The target is a type II toxin-antitoxin system RelE/ParE family toxin: MSRAVLAPIAERDLLQIVRWIAQDNPAVAMAFRDALNDIATSIGNHPEIGVVKSCLASPSTRFLTIKGFPYVVVYTTDKTPPLIVRVIHGARDFPEVLRDL

The starting binder is a nanobody, numbered sequentially along its chain: QVQLVESGGGLVQPGGSLRLSCAASGFTFSSYDMAWFRQAPGKEREGVSWLISDGGSTTYVDSVKDRFTISRHNANNTVYLQMNMLKPEDTAIYYCAALGLLITGGIINLNFYWGQGTQVTVSS

Modelled complex:
């Protein structure tokens, strides 16, 4: 059983998102936790499941929308298991947020 | 075993003040966000105030901003809500809550605990 690992900055992204959601609705924050755990497992088992966006990042970087939430998981397949490098809101400026990757 | 025990509720006249306390046990208090929620009769529970675990940031729902102050005392495992300039619309059951995020073995655990609540009644 394989699952993607979160980079330290992605863990901070997660904490900020969970805090934001839980202040409004704790039950939704728990659903977000479950969705992200499912995605980490899916990426670990199927590293190719996310889409490549060549204009934003290298071909080893993939993007996967979190179903039911306006958030996107950004991960790299350069590592085994795959590494989740960011979890970001889909409305954010991706070039700015991804500049240091 | 996790426990959150609220105290300090009661009956108060409009314009008055109350200080709620929440004694916490069964978890590493300093690593958890602490929060107050409230539920008025016939309404859904709403967030009132949030204090993050690293002590830097607080938030408040707009209706209580500048009247309520959340604080924590880590040595006593206690979170407080100072409520000033109370209004009849502040009448509710107030709940202490705790949120902790822990990643163990790559699995994301989010713990959210509730107290049993304390009644605050602002007489009209």
């Amino acid at each position: 059983m394989s699952r993607a690992v979160l980079a330290p900055i992605a863990e901070r992204d997660l904490l900020q998102i969970v805090r934001w959601i839980a202040q409004d609705n704790p039950a939704v924050a728990m659903a977000f936790r479950d969705a992200l755990n499912d995605i980490a497992t899916s990426i670990g088992n199927h590293p190719e499941i996310g889409v490549v966006k060549s204009c934003l990042a290298s071909p080893s970087t993939r993007f996967l929308t979190i179903k039911g939430f306006p958030y996107v998981v950004v991960y790299t397949t350069d590592k085994t298991p795959p590494l989740i490098v960011r979890v970001i809101h889909g409305a954010r400026d991706f070039p700015e947020v991804l500049r240091d990757l | 075993q996790v426990q959150l025990v609220e105290s300090g509720g009661g009956l108060v006249q409009p314009g008055g003040s109350l200080r709620l306390s929440c004694a916490a046990s069964g978890f590493t208090f300093s690593s958890y966000d602490m929060a107050w929620f409230r539920q008025a009769p016939g309404k859904e529970r709403e967030g009132v105030s949030w204090l993050i675990s690293d002590g830097g940031s607080t938030t408040y729902v707009d209706s209580v901003k500048d009247r309520f102050t959340i604080s924590r005392h880590n040595a006593n495992n206690t979170v407080y809500l100072q409520m000033n300039m109370l209004k009849p619309e502040d009448t509710a059951i107030y709940y202490c809550a705790a949120l902790g995020l822990l990643i163990t073995g790559g699995i994301i655990n989010l713990n959210f605990y509730w107290g049993q609540g304390t009644q605050v009644t602002v007489s009209s």

All structures and outcomes here are computed predictions about the interface, not measurements.

## Mutant 1: position 112

The binder takes alanine in place of Phe112, a CDR3 residue whose ring rests on the target's Pro26. The model says this greatly weakens the interface, so the starting design remains the template. Ala112 only grazes target Met30, and binder Leu101 loses target Leu14. A methyl group is probably too small to cover this nonpolar patch.

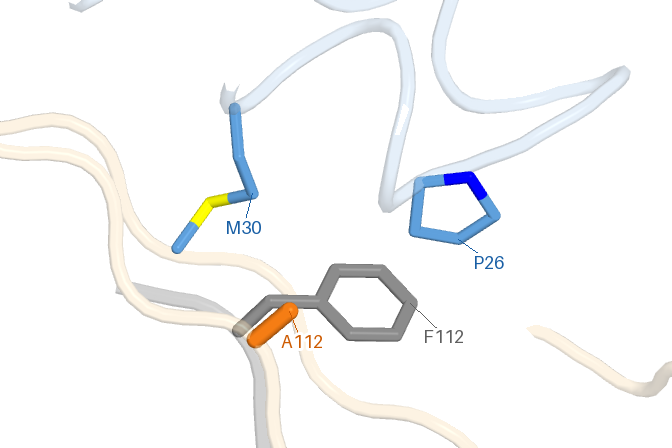
Alanine in place of Phe112 near target Pro26 and Met30, with the old side chain gray, the new one orange and target residues blue. Here and below, any dashes link polar atoms that lie close in one sampled model; only those that persist from model to model count as bonds in the text.

## Mutant 2: positions 53, 108 and 110

This mutant has threonine in place of Ser53 in CDR2, with glutamate in place of Ile108 and methionine in place of Leu110 in CDR3. Ser53 skims target Arg19. Ile108 lies among target Leu6, Leu14, Arg33, Leu36 and Asn37, and Leu110 against Val18, Ala29, Met30 and Arg33. The predicted grip is looser than before, and the template stays.

Thr53 behaves like the serine. Glu108 trades the nonpolar contacts for a salt bridge to target Arg3, Met110 moves toward target Leu14 and Leu15, and binder Ile107 takes over part of Ile108's site. The loop may be rearranging to keep a charge out of a greasy groove.

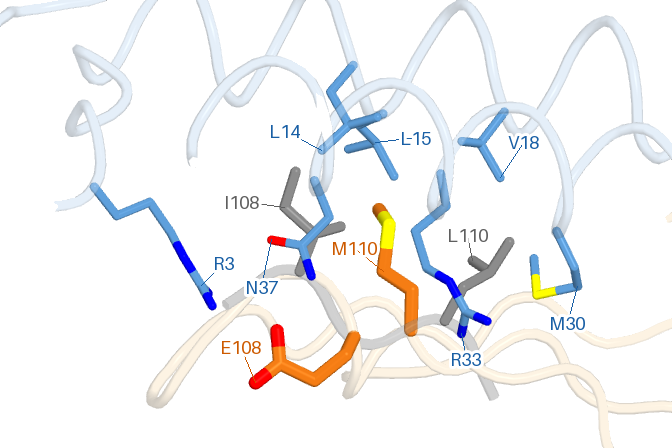
Glutamate in place of Ile108 and methionine in place of Leu110, with target Arg3, Leu14, Val18 and Arg33.

## Mutant 3: position 99

Next is phenylalanine in place of Leu99, a CDR3 residue that hardly reaches target Val18. The computed call for binding is a gain, and this becomes the template. Phe99 sits against Val18, and binder Phe112 picks up target Met30, although Leu110 loses its backbone hydrogen bond to target Arg33. The ring likely fills space that leucine leaves open.

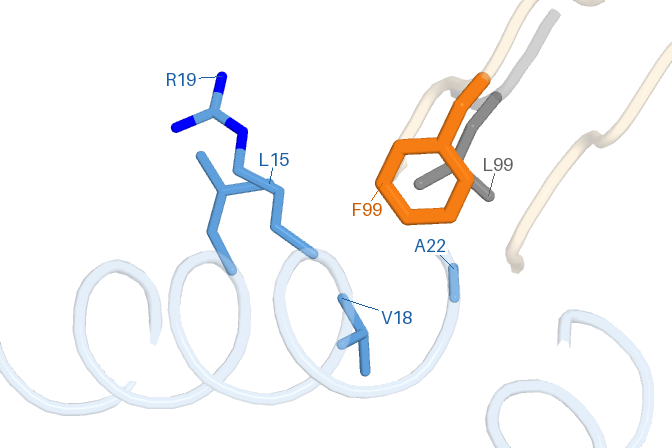
Phenylalanine in place of Leu99, with target Leu15, Val18, Arg19 and Ala22.

## Mutant 4: positions 103 and 108

CDR3 gets valine in place of Ile103, which touches target Glu11, and leucine in place of Ile108, which occupies the groove between target Leu14 and Leu36. Given these changes, the model expects diminished binding, and neither is kept. Val103 still meets Glu11, but Leu108 holds only target Arg33 and the backbone hydrogen bond to Asn37. Leucine branches differently from isoleucine and seems to sit less deeply in this version of the loop.

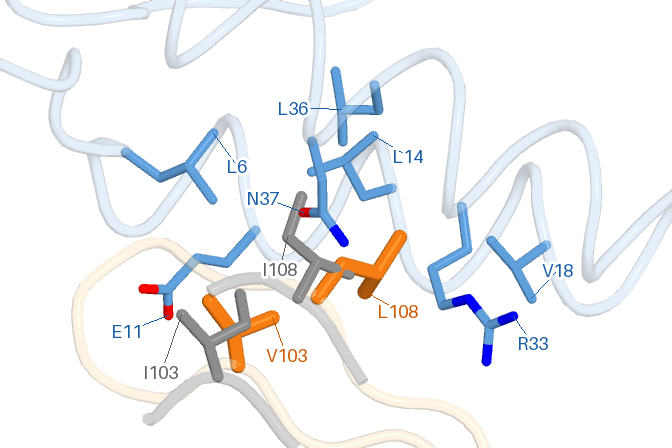
Valine in place of Ile103 and leucine in place of Ile108, with target Glu11, Leu14, Arg33 and Leu36.

## Mutant 5: positions 103, 108 and 110

The same two changes return with valine in place of Leu110, which covers target Val18, Ala29, Met30 and Arg33. With all three, the binder is expected to bind less tightly, so the template holds. Val110 gives up Ala29 but restores the backbone bond to Arg33, and Val103 adds target Leu6. Leu108 reaches target Leu36 but not Leu6 or Leu14, so incomplete filling of the groove may again be the cost.

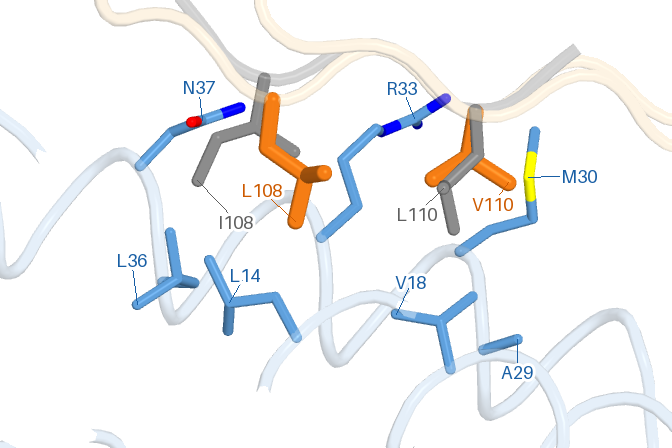
Leucine in place of Ile108 and valine in place of Leu110, with target Val18, Met30, Arg33 and Leu36.

## Mutant 6: positions 29, 52 and 103

Here we have serine in place of Phe29, alanine in place of Ile52 and valine in place of Ile103. Phe29, in CDR1, has no lasting target contact, while Ile52, in CDR2, leans on target Arg19, and Ile103 on Glu11. Swap these in and the nanobody ends up a weaker binder in the prediction, so they are dropped.

Both shortened interface residues keep their partners, and Arg19 even gains contact with binder Trp50 and a salt bridge to binder Asp54. The contacts do not explain the loss. Phe29 may support the fold of CDR1, but it is never changed alone.

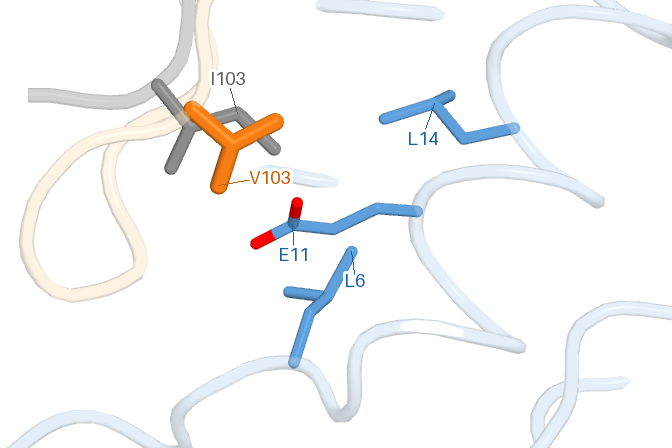
Valine in place of Ile103, with target Leu6, Glu11 and Leu14.

## Mutant 7: positions 52 and 110

Alanine in place of Ile52, beside target Arg19, is now paired with valine in place of Leu110, between target Val18 and Met30. The model says the pair weakens the interface, and the template is unchanged. Ala52 scarcely reaches Arg19, which binder Trp50 now touches, and Val110 loses target Ala29 while regaining the backbone bond to Arg33. Trimming both side chains may remove more buried surface than their neighbors recover.

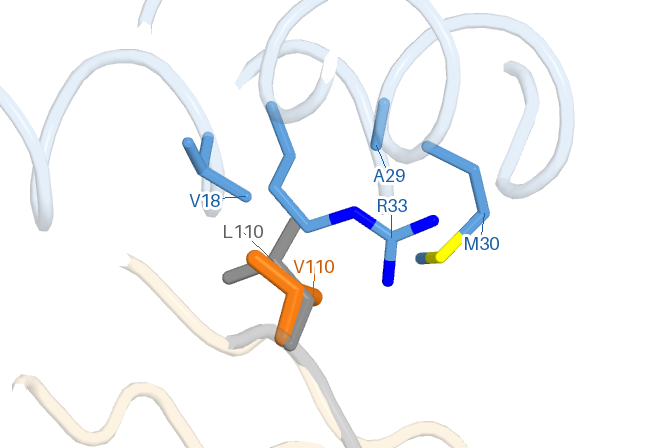
Valine in place of Leu110, with target Val18, Ala29, Met30 and Arg33.

## Mutant 8: positions 33, 99 and 112

This one carries glutamate in place of Asp33, leucine in place of Phe99 and tyrosine in place of Phe112. Asp33, in CDR1, forms a salt bridge with target Arg19. Phe99 covers target Val18, and Phe112 covers Pro26 and Met30. The modelled grip is far looser than the template's, and nothing carries forward.

Glu33 keeps the salt bridge, Leu99 draws back from Val18, and Tyr112 leaves Met30 and hydrogen bonds to the backbone of target Ala22. Undoing the gain at position 99 probably contributes, though the other changes may share the cost.

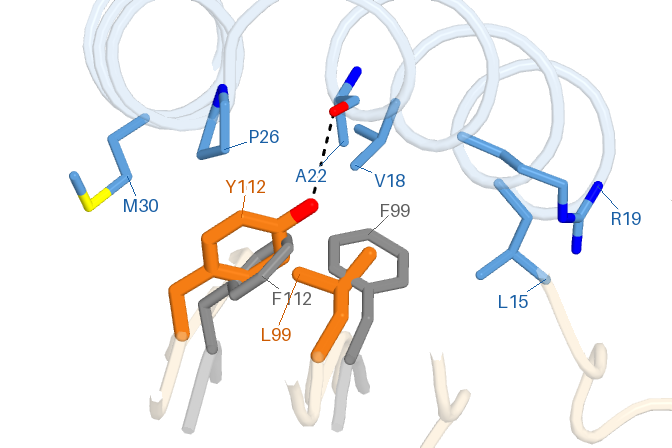
Leucine in place of Phe99 and tyrosine in place of Phe112, with target Val18, Ala22, Pro26 and Met30.

## Mutant 9: positions 108, 110 and 112

Now come leucine in place of Ile108, valine in place of Leu110 and valine in place of Phe112. The old side chains line the target helix from Pro26 to Asn37. The predicted call for binding is a gain, and all three changes enter the template.

Leu108 now nestles among target Val18, Phe32, Arg33 and Leu36. Val110 meets Val18 and Arg33, and Val112 rests on Met30. Binder Phe99 shifts from Val18 to target Pro26, and Leu101 moves onto target Val18 and Arg19. Removing the ring at 112 plausibly lets the loop settle in a way that suits Leu108 and Val110.

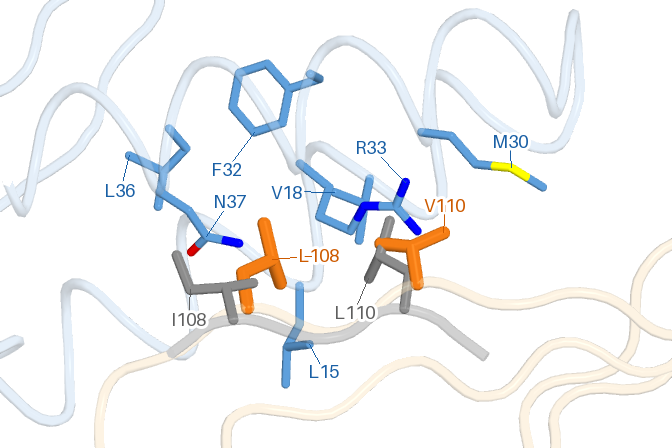
Leucine in place of Ile108 and valine in place of Leu110, with target Val18, Phe32, Arg33 and Leu36.

## Mutant 10: position 103

Valine goes in place of Ile103, which in this template touches target Leu6, Glu11, Leu14 and Leu15. Given this change, the model expects essentially unaltered binding, and isoleucine stays. Val103 keeps Glu11 and Leu15, while binder Leu108 picks up Leu14, perhaps compensating. This sequence differs from mutant 5 only by Val112, which points to that residue as what makes the combination work.

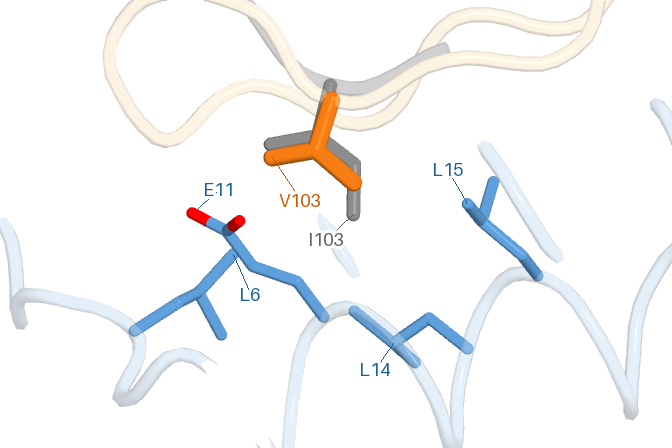
Valine in place of Ile103, with target Leu6, Glu11, Leu14 and Leu15.

## Mutant 11: position 52

Alanine in place of Ile52 is tried alone, shortening a side chain that lies along target Arg19. With it, the binder is expected to bind about as tightly, and the template is retained. Ala52 only brushes Arg19, so that contact appears dispensable here, possibly because binder Asp33 still holds the arginine.

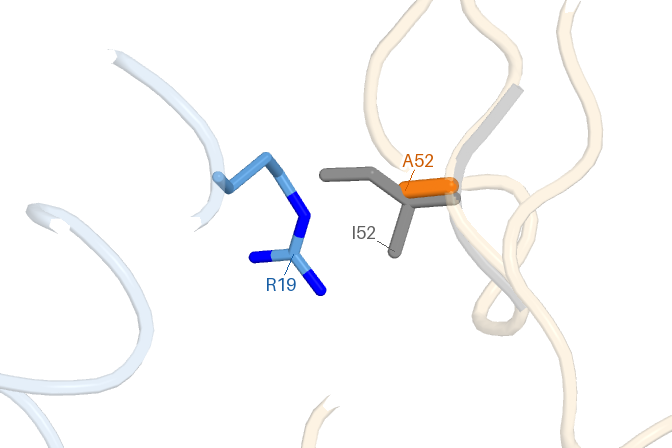
Alanine in place of Ile52, with target Arg19.

## Mutant 12: position 106

The change is tryptophan in place of Gly106, a CDR3 residue with a backbone hydrogen bond to target Arg3. Swap it in and the prediction is a much weaker binder, so glycine stays. The bond survives and the indole adds contact with target Val5, so lost contacts are not the explanation. The loop may need a backbone shape that favors glycine, or may lack room for bulk.

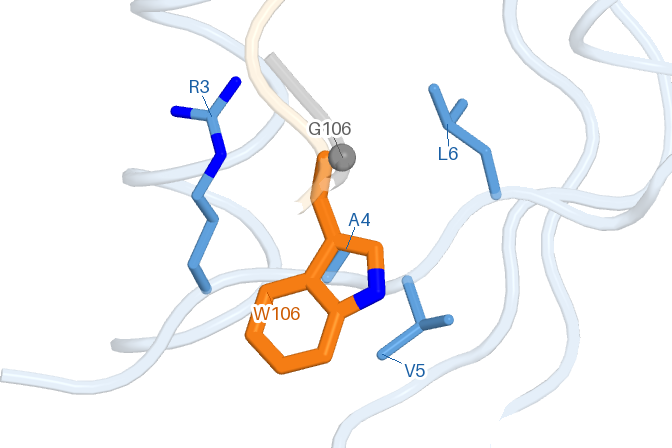
Tryptophan in place of Gly106, with target Arg3, Ala4, Val5 and Leu6.

## Mutant 13: position 108

Methionine goes in place of Leu108, which is enclosed by target Val18, Phe32, Arg33 and Leu36. The model says this weakens the interface, and leucine is kept. Met108 exchanges Val18 for target Leu14, and binder Val110 also loses Val18. A flexible, unbranched chain probably fits this pocket less snugly.

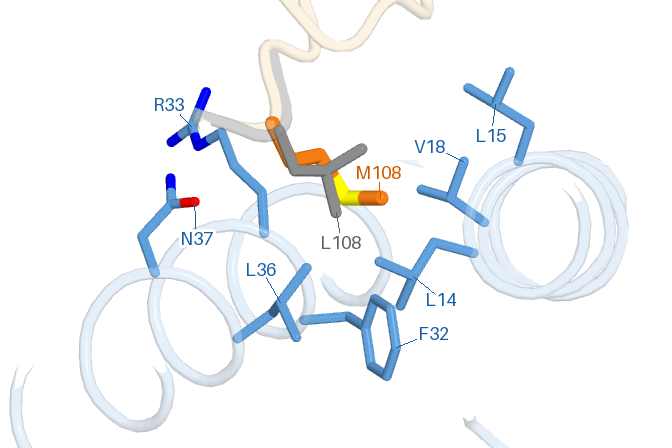
Methionine in place of Leu108, with target Leu14, Val18, Phe32 and Leu36.

## Mutant 14: positions 52 and 103

This mutant combines alanine in place of Ile52, next to target Arg19, with valine in place of Ile103, on the patch around target Glu11. Its predicted grip is about the same as before, and the template stands. Ala52 nearly lets go of Arg19, and Val103 loses target Leu6 and Leu14, with binder Leu108 picking up the latter. This tolerance casts suspicion on Ser29 in mutant 6, although the template there is different.

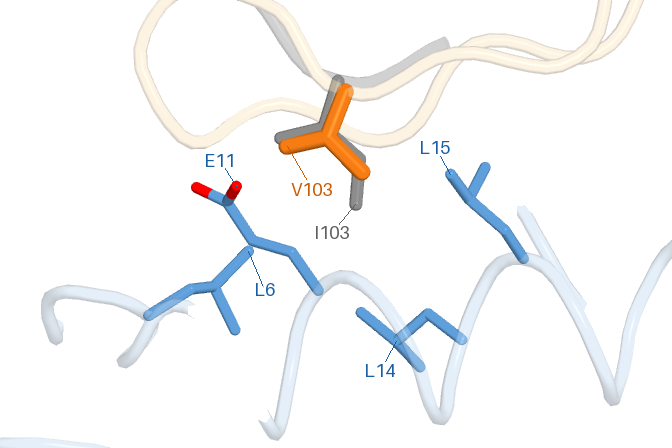
Valine in place of Ile103, beside target Leu6, Glu11, Leu14 and Leu15.

## Mutant 15: positions 52 and 100

Alanine in place of Ile52, at target Arg19, now comes with glutamine in place of Gly100, a CDR3 residue without a stable target contact. The computed call for binding is a gain, and both changes join the template.

Ala52 is again at the edge of Arg19, and Gln100 finds no consistent partner, but binder Val110 gains target Ala29. Since Ala52 alone is neutral, the glutamine is the likely source. It may stiffen the loop, as glycine allows far more backbone freedom.

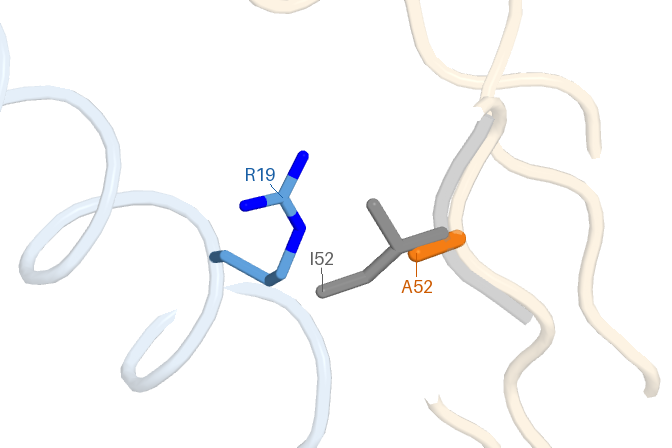
Alanine in place of Ile52, beside target Arg19.

## Mutant 16: positions 52 and 106

The binder takes tryptophan in place of Ala52, which just skims target Arg19, and methionine in place of Gly106, whose backbone bonds to target Arg3. Given both, the model expects sharply diminished binding, and neither is kept.

Trp52 lies against target Arg19 and Gln23, and binder Ser53 and Asp54 form polar contacts with Arg19. However, binder Trp50 loses Arg19, and Thr59 its hydrogen bond to Gln23. Met106 reaches target Val5, as tryptophan does in mutant 12. Losing the glycine is again a likely cause, though crowding in CDR2 may add to it.

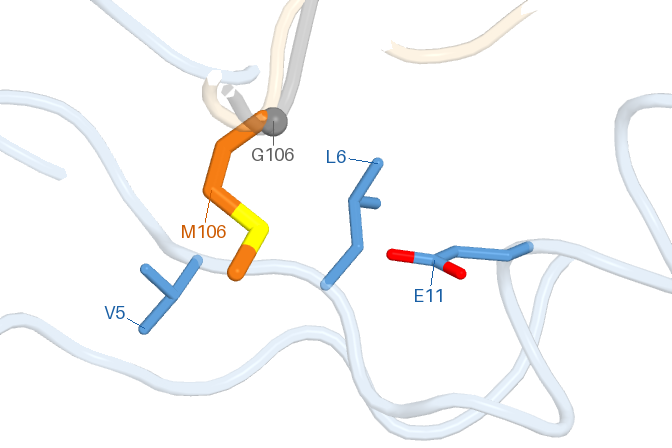
Methionine in place of Gly106, with target Val5, Leu6 and Glu11.

## Mutant 17: positions 99, 108 and 110

Three starting residues return: leucine in place of Phe99, isoleucine in place of Leu108 and leucine in place of Val110. In the template, Phe99 covers target Ala22 and Pro26, while the other two span target Val18 and Arg33. With these reversions, the binder is expected to bind far less tightly, and the template stays.

Leu99 leaves Pro26 and hardly meets Ala22, Ile108 misses target Val18 and Phe32, and binder Val112 slides from target Met30 to Pro26. These CDR3 positions appear to work as an interlocking set.

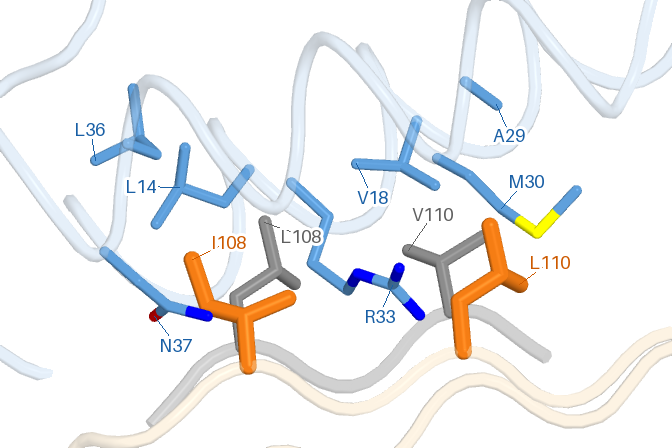
Isoleucine in place of Leu108 and leucine in place of Val110, with target Leu14, Val18, Arg33 and Leu36.

## What the target wants

The best design is mutant 15, predicted to bind far better than the start. It carries Ala52, Phe99, Gln100, Leu108, Val110 and Val112: QVQLVESGGGLVQPGGSLRLSCAASGFTFSSYDMAWFRQAPGKEREGVSWLASDGGSTTYVDSVKDRFTISRHNANNTVYLQMNMLKPEDTAIYYCAAFQLLITGGILNVNVYWGQGTQVTVSS

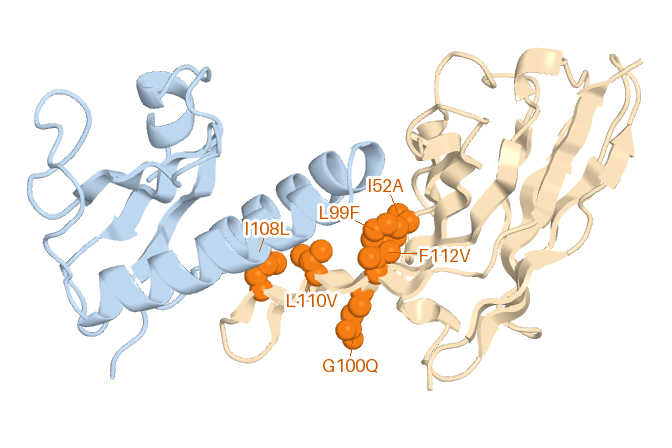
The final complex, with the target pale blue, the binder pale orange and the side chains that differ from the start as orange spheres.

The predictions favor a nonpolar CDR3 fitted closely to the target's helices. Binder Leu108 fills the pocket at target Val18, Phe32 and Leu36, compact valines at 110 and 112 cover target Met30, and an aromatic ring at 99 lies over target Ala22 and Pro26. Binder Leu101 and either isoleucine or valine at 103 extend this surface, while the backbone at 106, 108 and 110 hydrogen bonds to target Arg3, Asn37 and Arg33, respectively. Glycine is favored at 106, but glutamine is preferred to it at 100.

Around that core, binder Asp33 pairs with target Arg19, Thr59 bonds to target Gln23, Trp50 lies against both target residues, and framework Phe37 and Trp114 meet target Pro26. Alanine suffices at 52. The predictions argue against bulk at 106, alanine at 112, and methionine or, less certainly, a charge at 108. Above all, they favor choosing 99, 108, 110 and 112 together, since Leu108 and Val110 appear in improved designs only once valine replaces the ring at 112.